# Fitting a nanobody to yeast BolA

The target is a BolA protein from the yeast family Saccharomycetaceae. Its site comprises helical surfaces and neighboring loops, with a mix of charged, polar and hydrophobic side chains.

Target sequence: MRQPLIRNIIRMMSDSVPANKSIEGPIAKAISSKINGNFNELTKFEIYNDSYKHAGHHGMSESDNVTESHFRIELVTDEFKGIPLPKRHRIIFDLLSNEMDKIHALQIKARSQDEEARILAKSK

Starting nanobody: EVQLVESGGGLVQAGESLRLSCAASGSISNILTMGWYRQPPGKQREGVAAIDRGGFTFYAESVKGRFAISKANAKNTVYLQMNSLRPEDTAVYYCKVDLIRSDYWGQGTQVTVSS

The two are predicted to dock like this:
Amino acid sequence: MRQPLIRNIIRMMSDSVPANKSIEGPIAKAISSKINGNFNELTKFEIYNDSYKHAGHHGMSESDNVTESHFRIELVTDEFKGIPLPKRHRIIFDLLSNEMDKIHALQIKARSQDEEARILAKSK
Amino acid sequence: EVQLVESGGGLVQAGESLRLSCAASGSISNILTMGWYRQPPGKQREGVAAIDRGGFTFYAESVKGRFAISKANAKNTVYLQMNSLRPEDTAVYYCKVDLIRSDYWGQGTQVTVSS
């Protein structure tokens, strides 16, 4: 049975993102909070839940983390200027150590503003 | 450069509490994480607790529920409240601060827990 206004487009639009692609889950929110709280000059931050790409591959039980298992993040900050890429990754992994215990994979793109500008200039 | 001043160590009986303090000074605007390591007698140094710029805390499994890390941002001081102390918590405790480019260690303070 549906309400008279149940065909409201707004409610249907808000429910459309599947859980294994959503960034509204607790792990995605924790990652976002930690990155935003720990970098003062963050000019870009993007997070993607790629768990949907891995559904059914690992023989995971229903009680395992199947909806928030794989993430990609991109961040740009001048705090990375002059810092080698392995060190940037270690800084981020250390900040996210609790979340890393709960997920299977995290891919990181970590750049300084100068590096971001060079990438954008080459793609024109 | 960063200077660290640790305090609060000592000798206590099992079940008692201690509070360690570590004040950071100098070029402190770039501090990312502050925390504590310990070195028990005859063993390797191990991480105990840390707190980052965002206020998120991290604990070794052996101290969860007993130790609490906190900081006073206005003083650039990190605290380790150590409750329900056990003889196996006996160690030299070291303050550590991590900057993006470097890290710094305190001189260490002895904590001894007798049975």

Numbering runs sequentially along each chain, without an antibody scheme. All structures and outcomes here are computed, not measured. Each variant makes replacements in the current lead, the best binder so far, and is compared with it.

## The CDR2 and CDR3 binding loops

Problem: Binder F56, in CDR2, rests against target S33 and K34. Does the F56→Y variant bind more tightly than the starting design?

Solution: No, it is predicted to bind less tightly, and F56 stays. No reliable pose emerges, but the added hydroxyl may be awkward to accommodate.

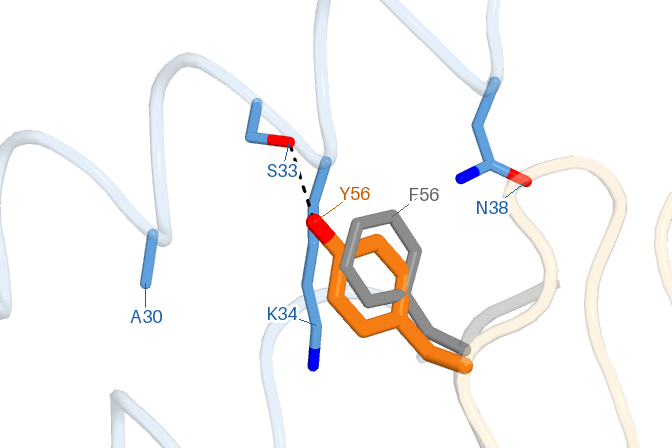
F56→Y, with the old side chain in gray, the new one in orange, and target S33, K34 and N38 in blue. Only one of the repeated predictions is pictured each time, with dashes for its possible hydrogen bonds; the discussion ignores those that don't recur across predictions.

Problem: Binder G54, also in CDR2, only grazes target G37 and N38. Which direction does affinity move with G54→K?

Solution: Sharply downward in the prediction, so glycine remains. The binding geometry becomes uncertain, perhaps because lysine needs more room than this spot offers.

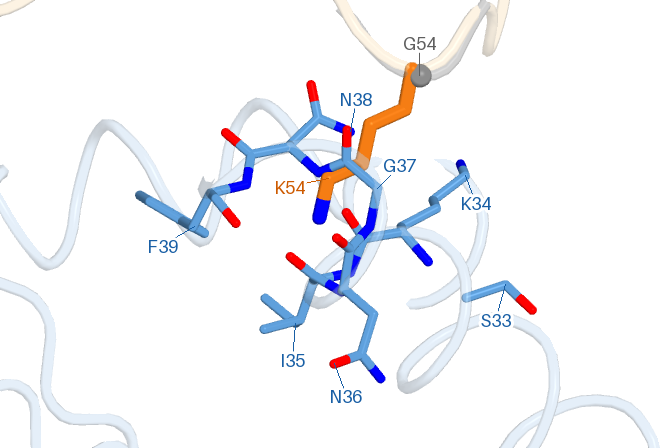
G54→K laid onto the earlier pose, near target G37 and N38.

Problem: In CDR3, binder R101 hydrogen-bonds to the backbone of target K81 and leans on target I83. Could R101→F give a tighter hold?

Solution: No, the modelled hold is far looser, with no dependable pose, and the lead stands. Phenylalanine may suit this loop poorly because it is rigid and nonpolar.

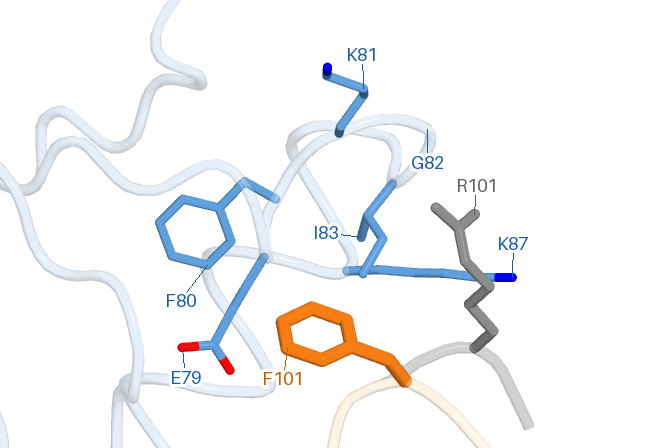
R101→F beside target K81, I83 and K87.

## Around the target's L95 and N38

Problem: Binder T33, in CDR1, has no consistent contact with the target. Does T33→I sacrifice binding strength?

Solution: No, predicted strength improves, and this variant becomes the current lead. I33 meets target L95, suggesting that a larger, nonpolar side chain covers hydrophobic surface that threonine misses.

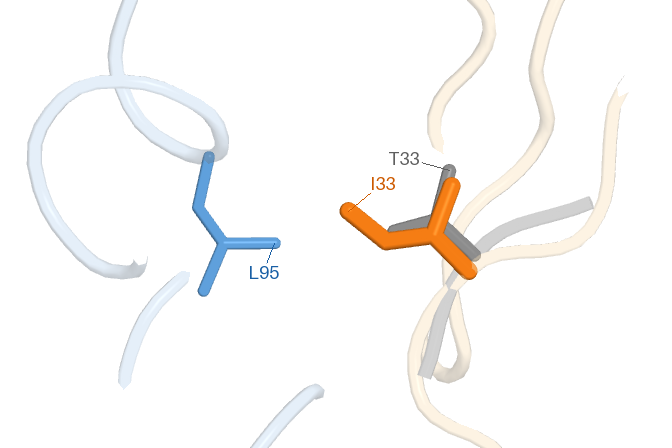
T33→I beside target L95.

Problem: Binder R53, in CDR2, lies against target N38, with hydrogen bonds involving each residue's backbone, and forms a salt bridge with target E79. How does R53→P rate as a modification?

Solution: Very harmful to predicted binding, so it is dropped. The pose is unresolved. Proline lacks both a backbone NH and a positive charge, which probably undoes those polar links.

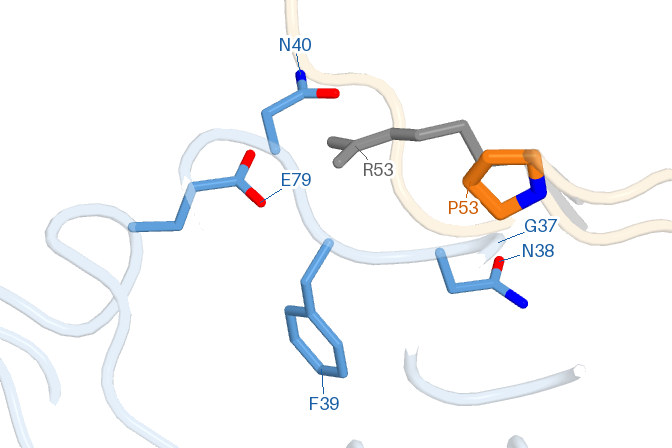
R53→P laid onto the earlier pose, near target N38 and E79.

Problem: The backbone of binder G54 now hydrogen-bonds to target G37 and N38. Binder F56 still touches target S33 and K34, and binder R101 touches target K81 and I83. Is G54→T + F56→D + R101→Q a better binder than the current lead?

Solution: No, it is predicted to be poorer and is set aside. T54 touches target G37 without those hydrogen bonds, D56 gains a salt bridge to target K34 but leaves S33, and Q101 retains only target I83. The losses may outweigh the new charge pair, though no single replacement can be blamed.

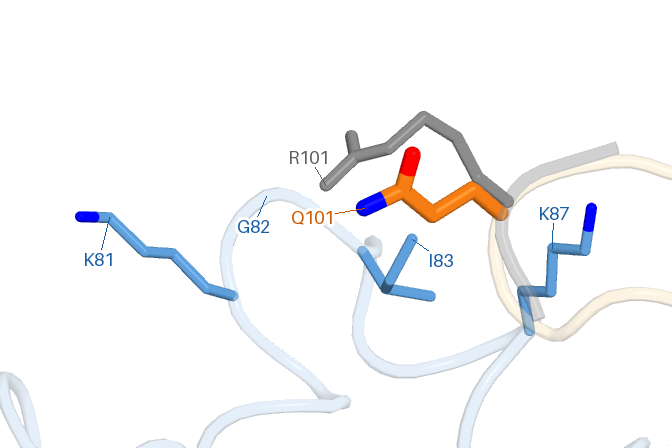
R101→Q near target K81, I83 and K87.

## The patch at the target's I83 and I91

Problem: Binder I100, in CDR3, nestles among target E79, I83 and I91. Does the I100→Y variant bind more tightly than the current lead?

Solution: No, computed binding is much weaker, and the lead is unchanged. No trustworthy pose appears; a bulky ring with a polar tip may fit this patch badly.

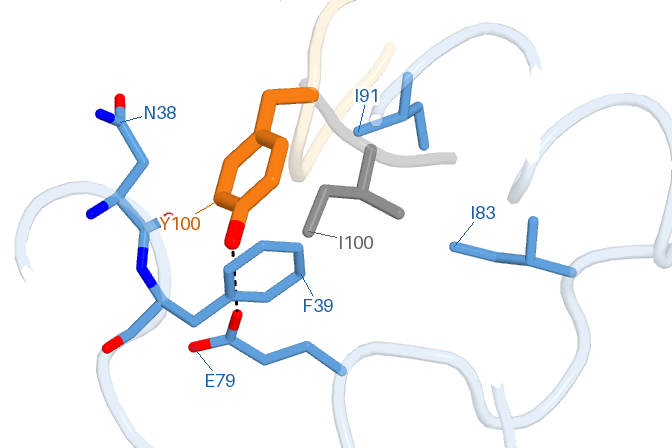
I100→Y among target E79, I83 and I91.

Problem: Binder L32, in CDR1, touches target N38. In CDR3, D98 has no stable partner, while I100 meets target E79, I83 and I91. Which way does affinity move with L32→F + D98→E + I100→L?

Solution: Strongly upward in the prediction, and all three replacements join T33→I in the current lead. F32 reaches target F39 and I91, L100 adds target F80, and E98 sits near the like-charged target D94.

Elsewhere, binder I33 gains contact with target D94, binder D103 forms a salt bridge with target R90, and the backbone of binder R101 bonds to target K87. The hydrogen bonds to target G37 and K81 disappear. Fuller hydrophobic packing plausibly helps, but the gain belongs to the combination.

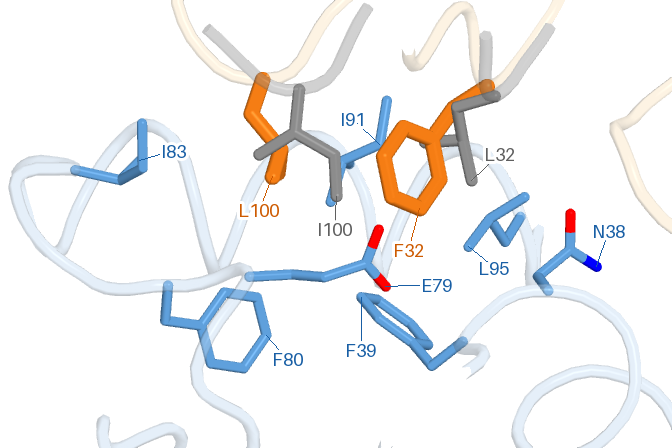
I100→L and L32→F with target F39, F80, I83 and I91.

## Polar contacts at the target's N38 and E79

Problem: Binder N30, in CDR1, brushes target E79. Binder R53 engages target N38 and E79, and the backbone of binder G54 bonds to that same N38. Could N30→L + R53→D + G54→T tighten the hold?

Solution: No, a much looser hold is expected, and nothing carries forward. The binder's placement is uncertain. Aspartate at 53 could repel target E79, although the other replacements may contribute.

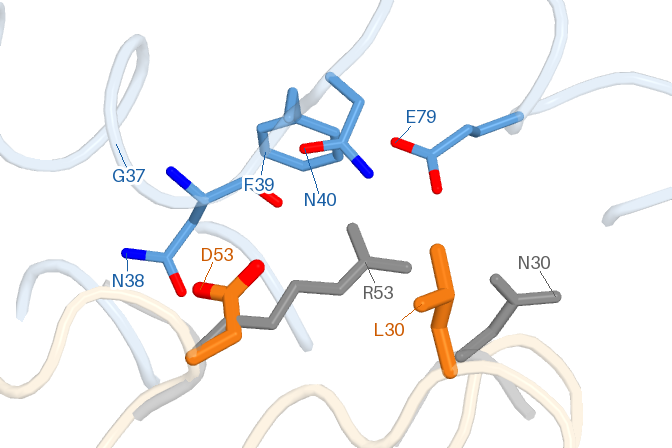
R53→D and N30→L laid onto the earlier pose, near target N38 and E79.

Problem: Binder D52, in CDR2, hydrogen-bonds to target N38 and touches target L95. Binder N30 skims target E79, while binder R53 links target N38 and E79. Does N30→K + D52→M + R53→H sacrifice binding strength?

Solution: Yes, much of the predicted strength goes, so the lead stays. No convincing pose forms. Methionine cannot reproduce aspartate's hydrogen bonding, and histidine is shorter than arginine and mostly neutral, so the polar network may unravel.

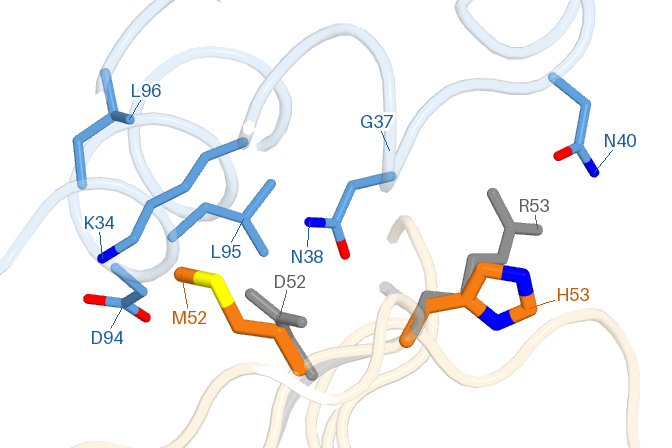
D52→M and R53→H laid onto the earlier pose, near target K34, N38 and L95.

## CDR3 along the target's R90 helix

Problem: In the binder's CDR3, K96 makes no lasting contact, E98 lies near target D94, and L100 sits against target E79, F80, I83 and I91. How does K96→G + E98→V + L100→Y rate?

Solution: Very harmful, by the prediction, and it is discarded. The pose is too uncertain to explain why, but tyrosine at 100 is a suspect, since it also fares badly alone.

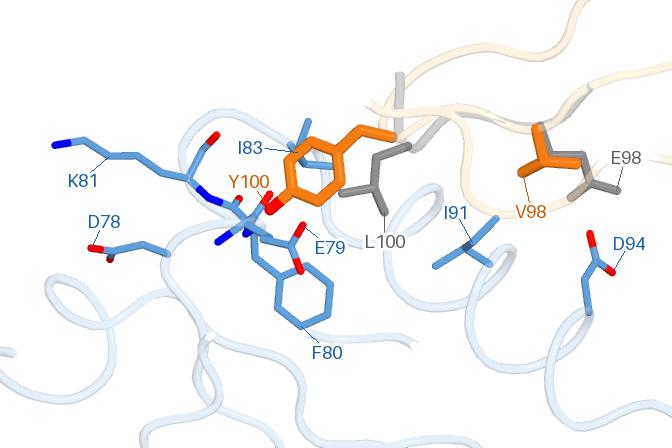
L100→Y and E98→V laid onto the earlier pose, near target F80, I83, I91 and D94.

Problem: Binder E98 is close to another negative residue, target D94. Is the E98→D version a better binder than the current lead?

Solution: No, it is modelled as poorer, so glutamate remains. D98 still neighbors target D94, while binder I33 loses that residue and binder D103 loses its salt bridge to target R90. This reversal isolates a benefit from glutamate, whose extra length may let the surrounding contacts settle.

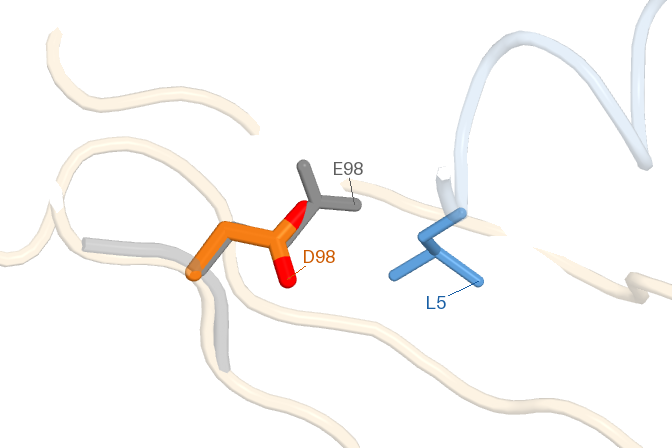
E98→D with target L5, the old binder laid onto the new pose.

Problem: Binder F58, in CDR2, contacts target L95 and N98. In CDR3, L99 grazes target I91, and L100 covers target E79, F80, I83 and I91. Does F58→Y + L99→M + L100→Y bind more tightly?

Solution: No, far less tightly in the prediction, and the lead holds. The binder shifts: Y58 moves to target I6 and K34, hydrogen-bonding to the latter, the M99 backbone bonds to target R90, and Y100 loses target E79. Tyrosine at 100 may again fit poorly, though its share is unclear.

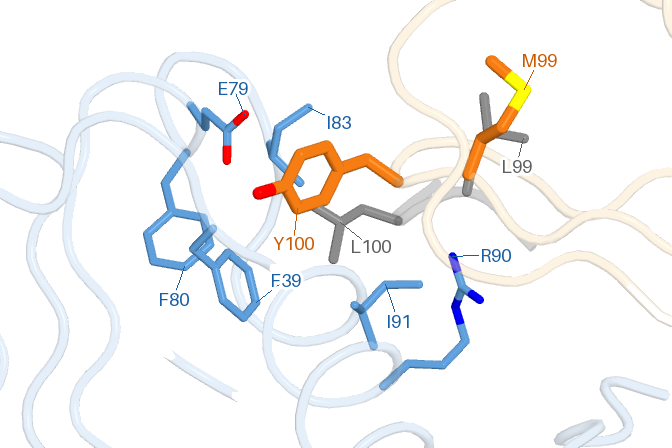
L100→Y and L99→M with target F80, R90 and I91, the old binder laid onto the new pose.

## Across the three loops

Problem: Binder M34, in CDR1, has no regular target contact. The backbone of binder G54 bonds to target N38, and binder L99 lightly touches target I91. Where does affinity move with M34→W + G54→A + L99→T?

Solution: Predicted affinity moves upward, making this the current lead. A54 rests on target G37 in place of the old bond, the T99 backbone bonds to target R90, and W34 still lacks a steady partner. Alanine may fit where lysine seems too large, but the individual contributions are unknown.

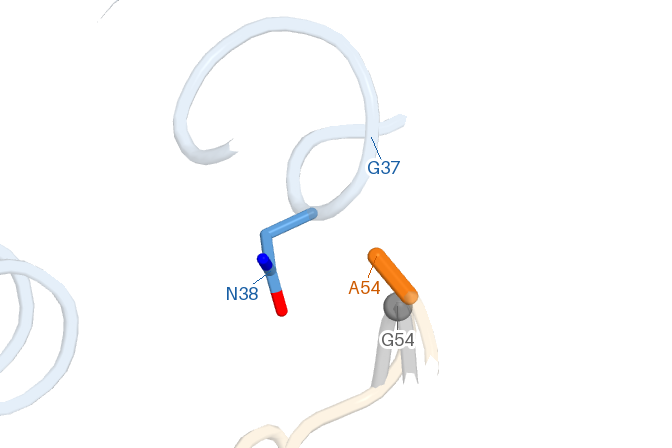
G54→A beside target G37 and N38.

Problem: Binder F32 covers target F39 and I91, binder R53 engages target N38 and E79, and binder F56 lies on target S33 and K34. Could F32→I + R53→L + F56→S give a tighter hold?

Solution: No, the computed hold is far looser, and the lead is kept. No clear pose remains, plausibly because aromatic packing and arginine's polar contacts are removed together.

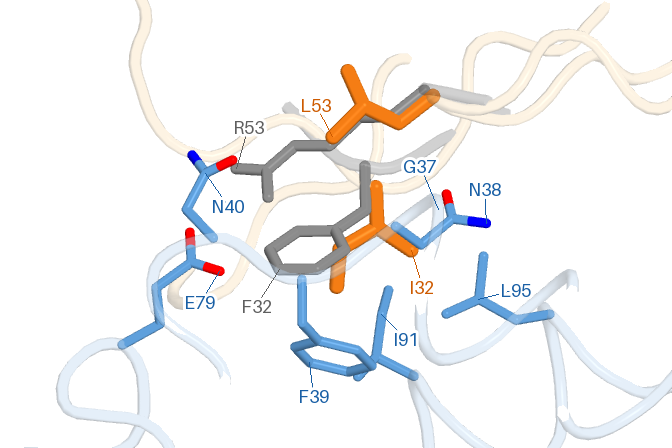
R53→L and F32→I laid onto the earlier pose, near target N38, F39, E79 and I91.

Problem: Binder D52 contacts target N38 and L95, and binder F56 contacts target S33 and K34. Binder E98, still near target D94, now forms a salt bridge with target R90. Does D52→E + F56→M + E98→I sacrifice binding strength?

Solution: Yes, predicted strength falls steeply, and the variant is dropped. E52 keeps both partners and adds a salt bridge to target K34, but M56 hardly reaches that lysine, and I98 only skims target R90, I91 and D94. Binder F32 gains target L95, while binder F58 loses target N98. Thinner packing and the lost salt bridge probably outweigh the gains.

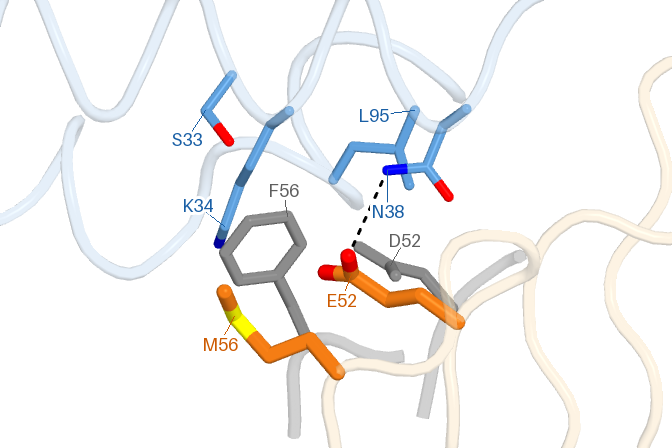
D52→E and F56→M with target S33, K34, N38 and L95.

## What this target wants from a binder

The best design overall carries L32→F + T33→I + M34→W + G54→A + D98→E + L99→T + I100→L. It is predicted to bind far better than the start, with a confidently modelled interface.

Final sequence: EVQLVESGGGLVQAGESLRLSCAASGSISNIFIWGWYRQPPGKQREGVAAIDRAGFTFYAESVKGRFAISKANAKNTVYLQMNSLRPEDTAVYYCKVETLRSDYWGQGTQVTVSS

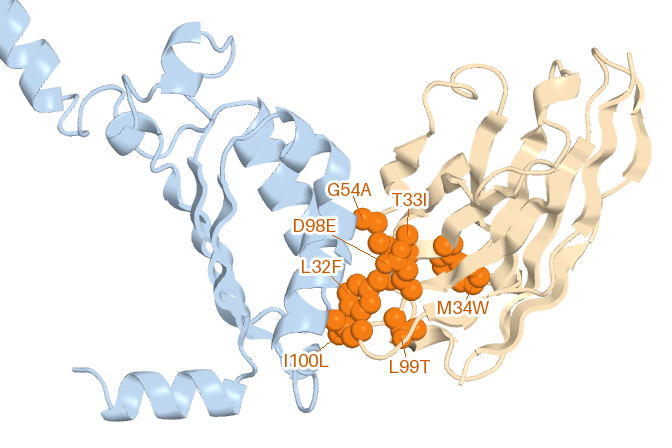
The final complex, with the target pale blue, the binder pale orange, and side chains that differ from the start as orange spheres.

The predictions favor hydrophobic side chains matched to the surface: binder F32 against target F39 and I91, binder I33 against target L95, and an aliphatic residue such as leucine at binder 100, among target F80, I83 and I91. They also favor keeping binder F56 over target S33 and K34.

Polar contacts frame that packing. Binder D52 and R53 hydrogen-bond to target N38, with the arginine also pairing with target E79. Target R90 takes salt bridges from binder E98 and D103, plus a backbone hydrogen bond from binder T99, while binder R101 lies along target I83 and K87. Binder position 54 appears best kept small.

In the binder, the predictions argue against tyrosine at 56 or 100, proline at 53, lysine at 54, phenylalanine at 101 and shortening E98 to aspartate. Every variant that gives up R53 is predicted to bind far worse, though most carry other replacements too.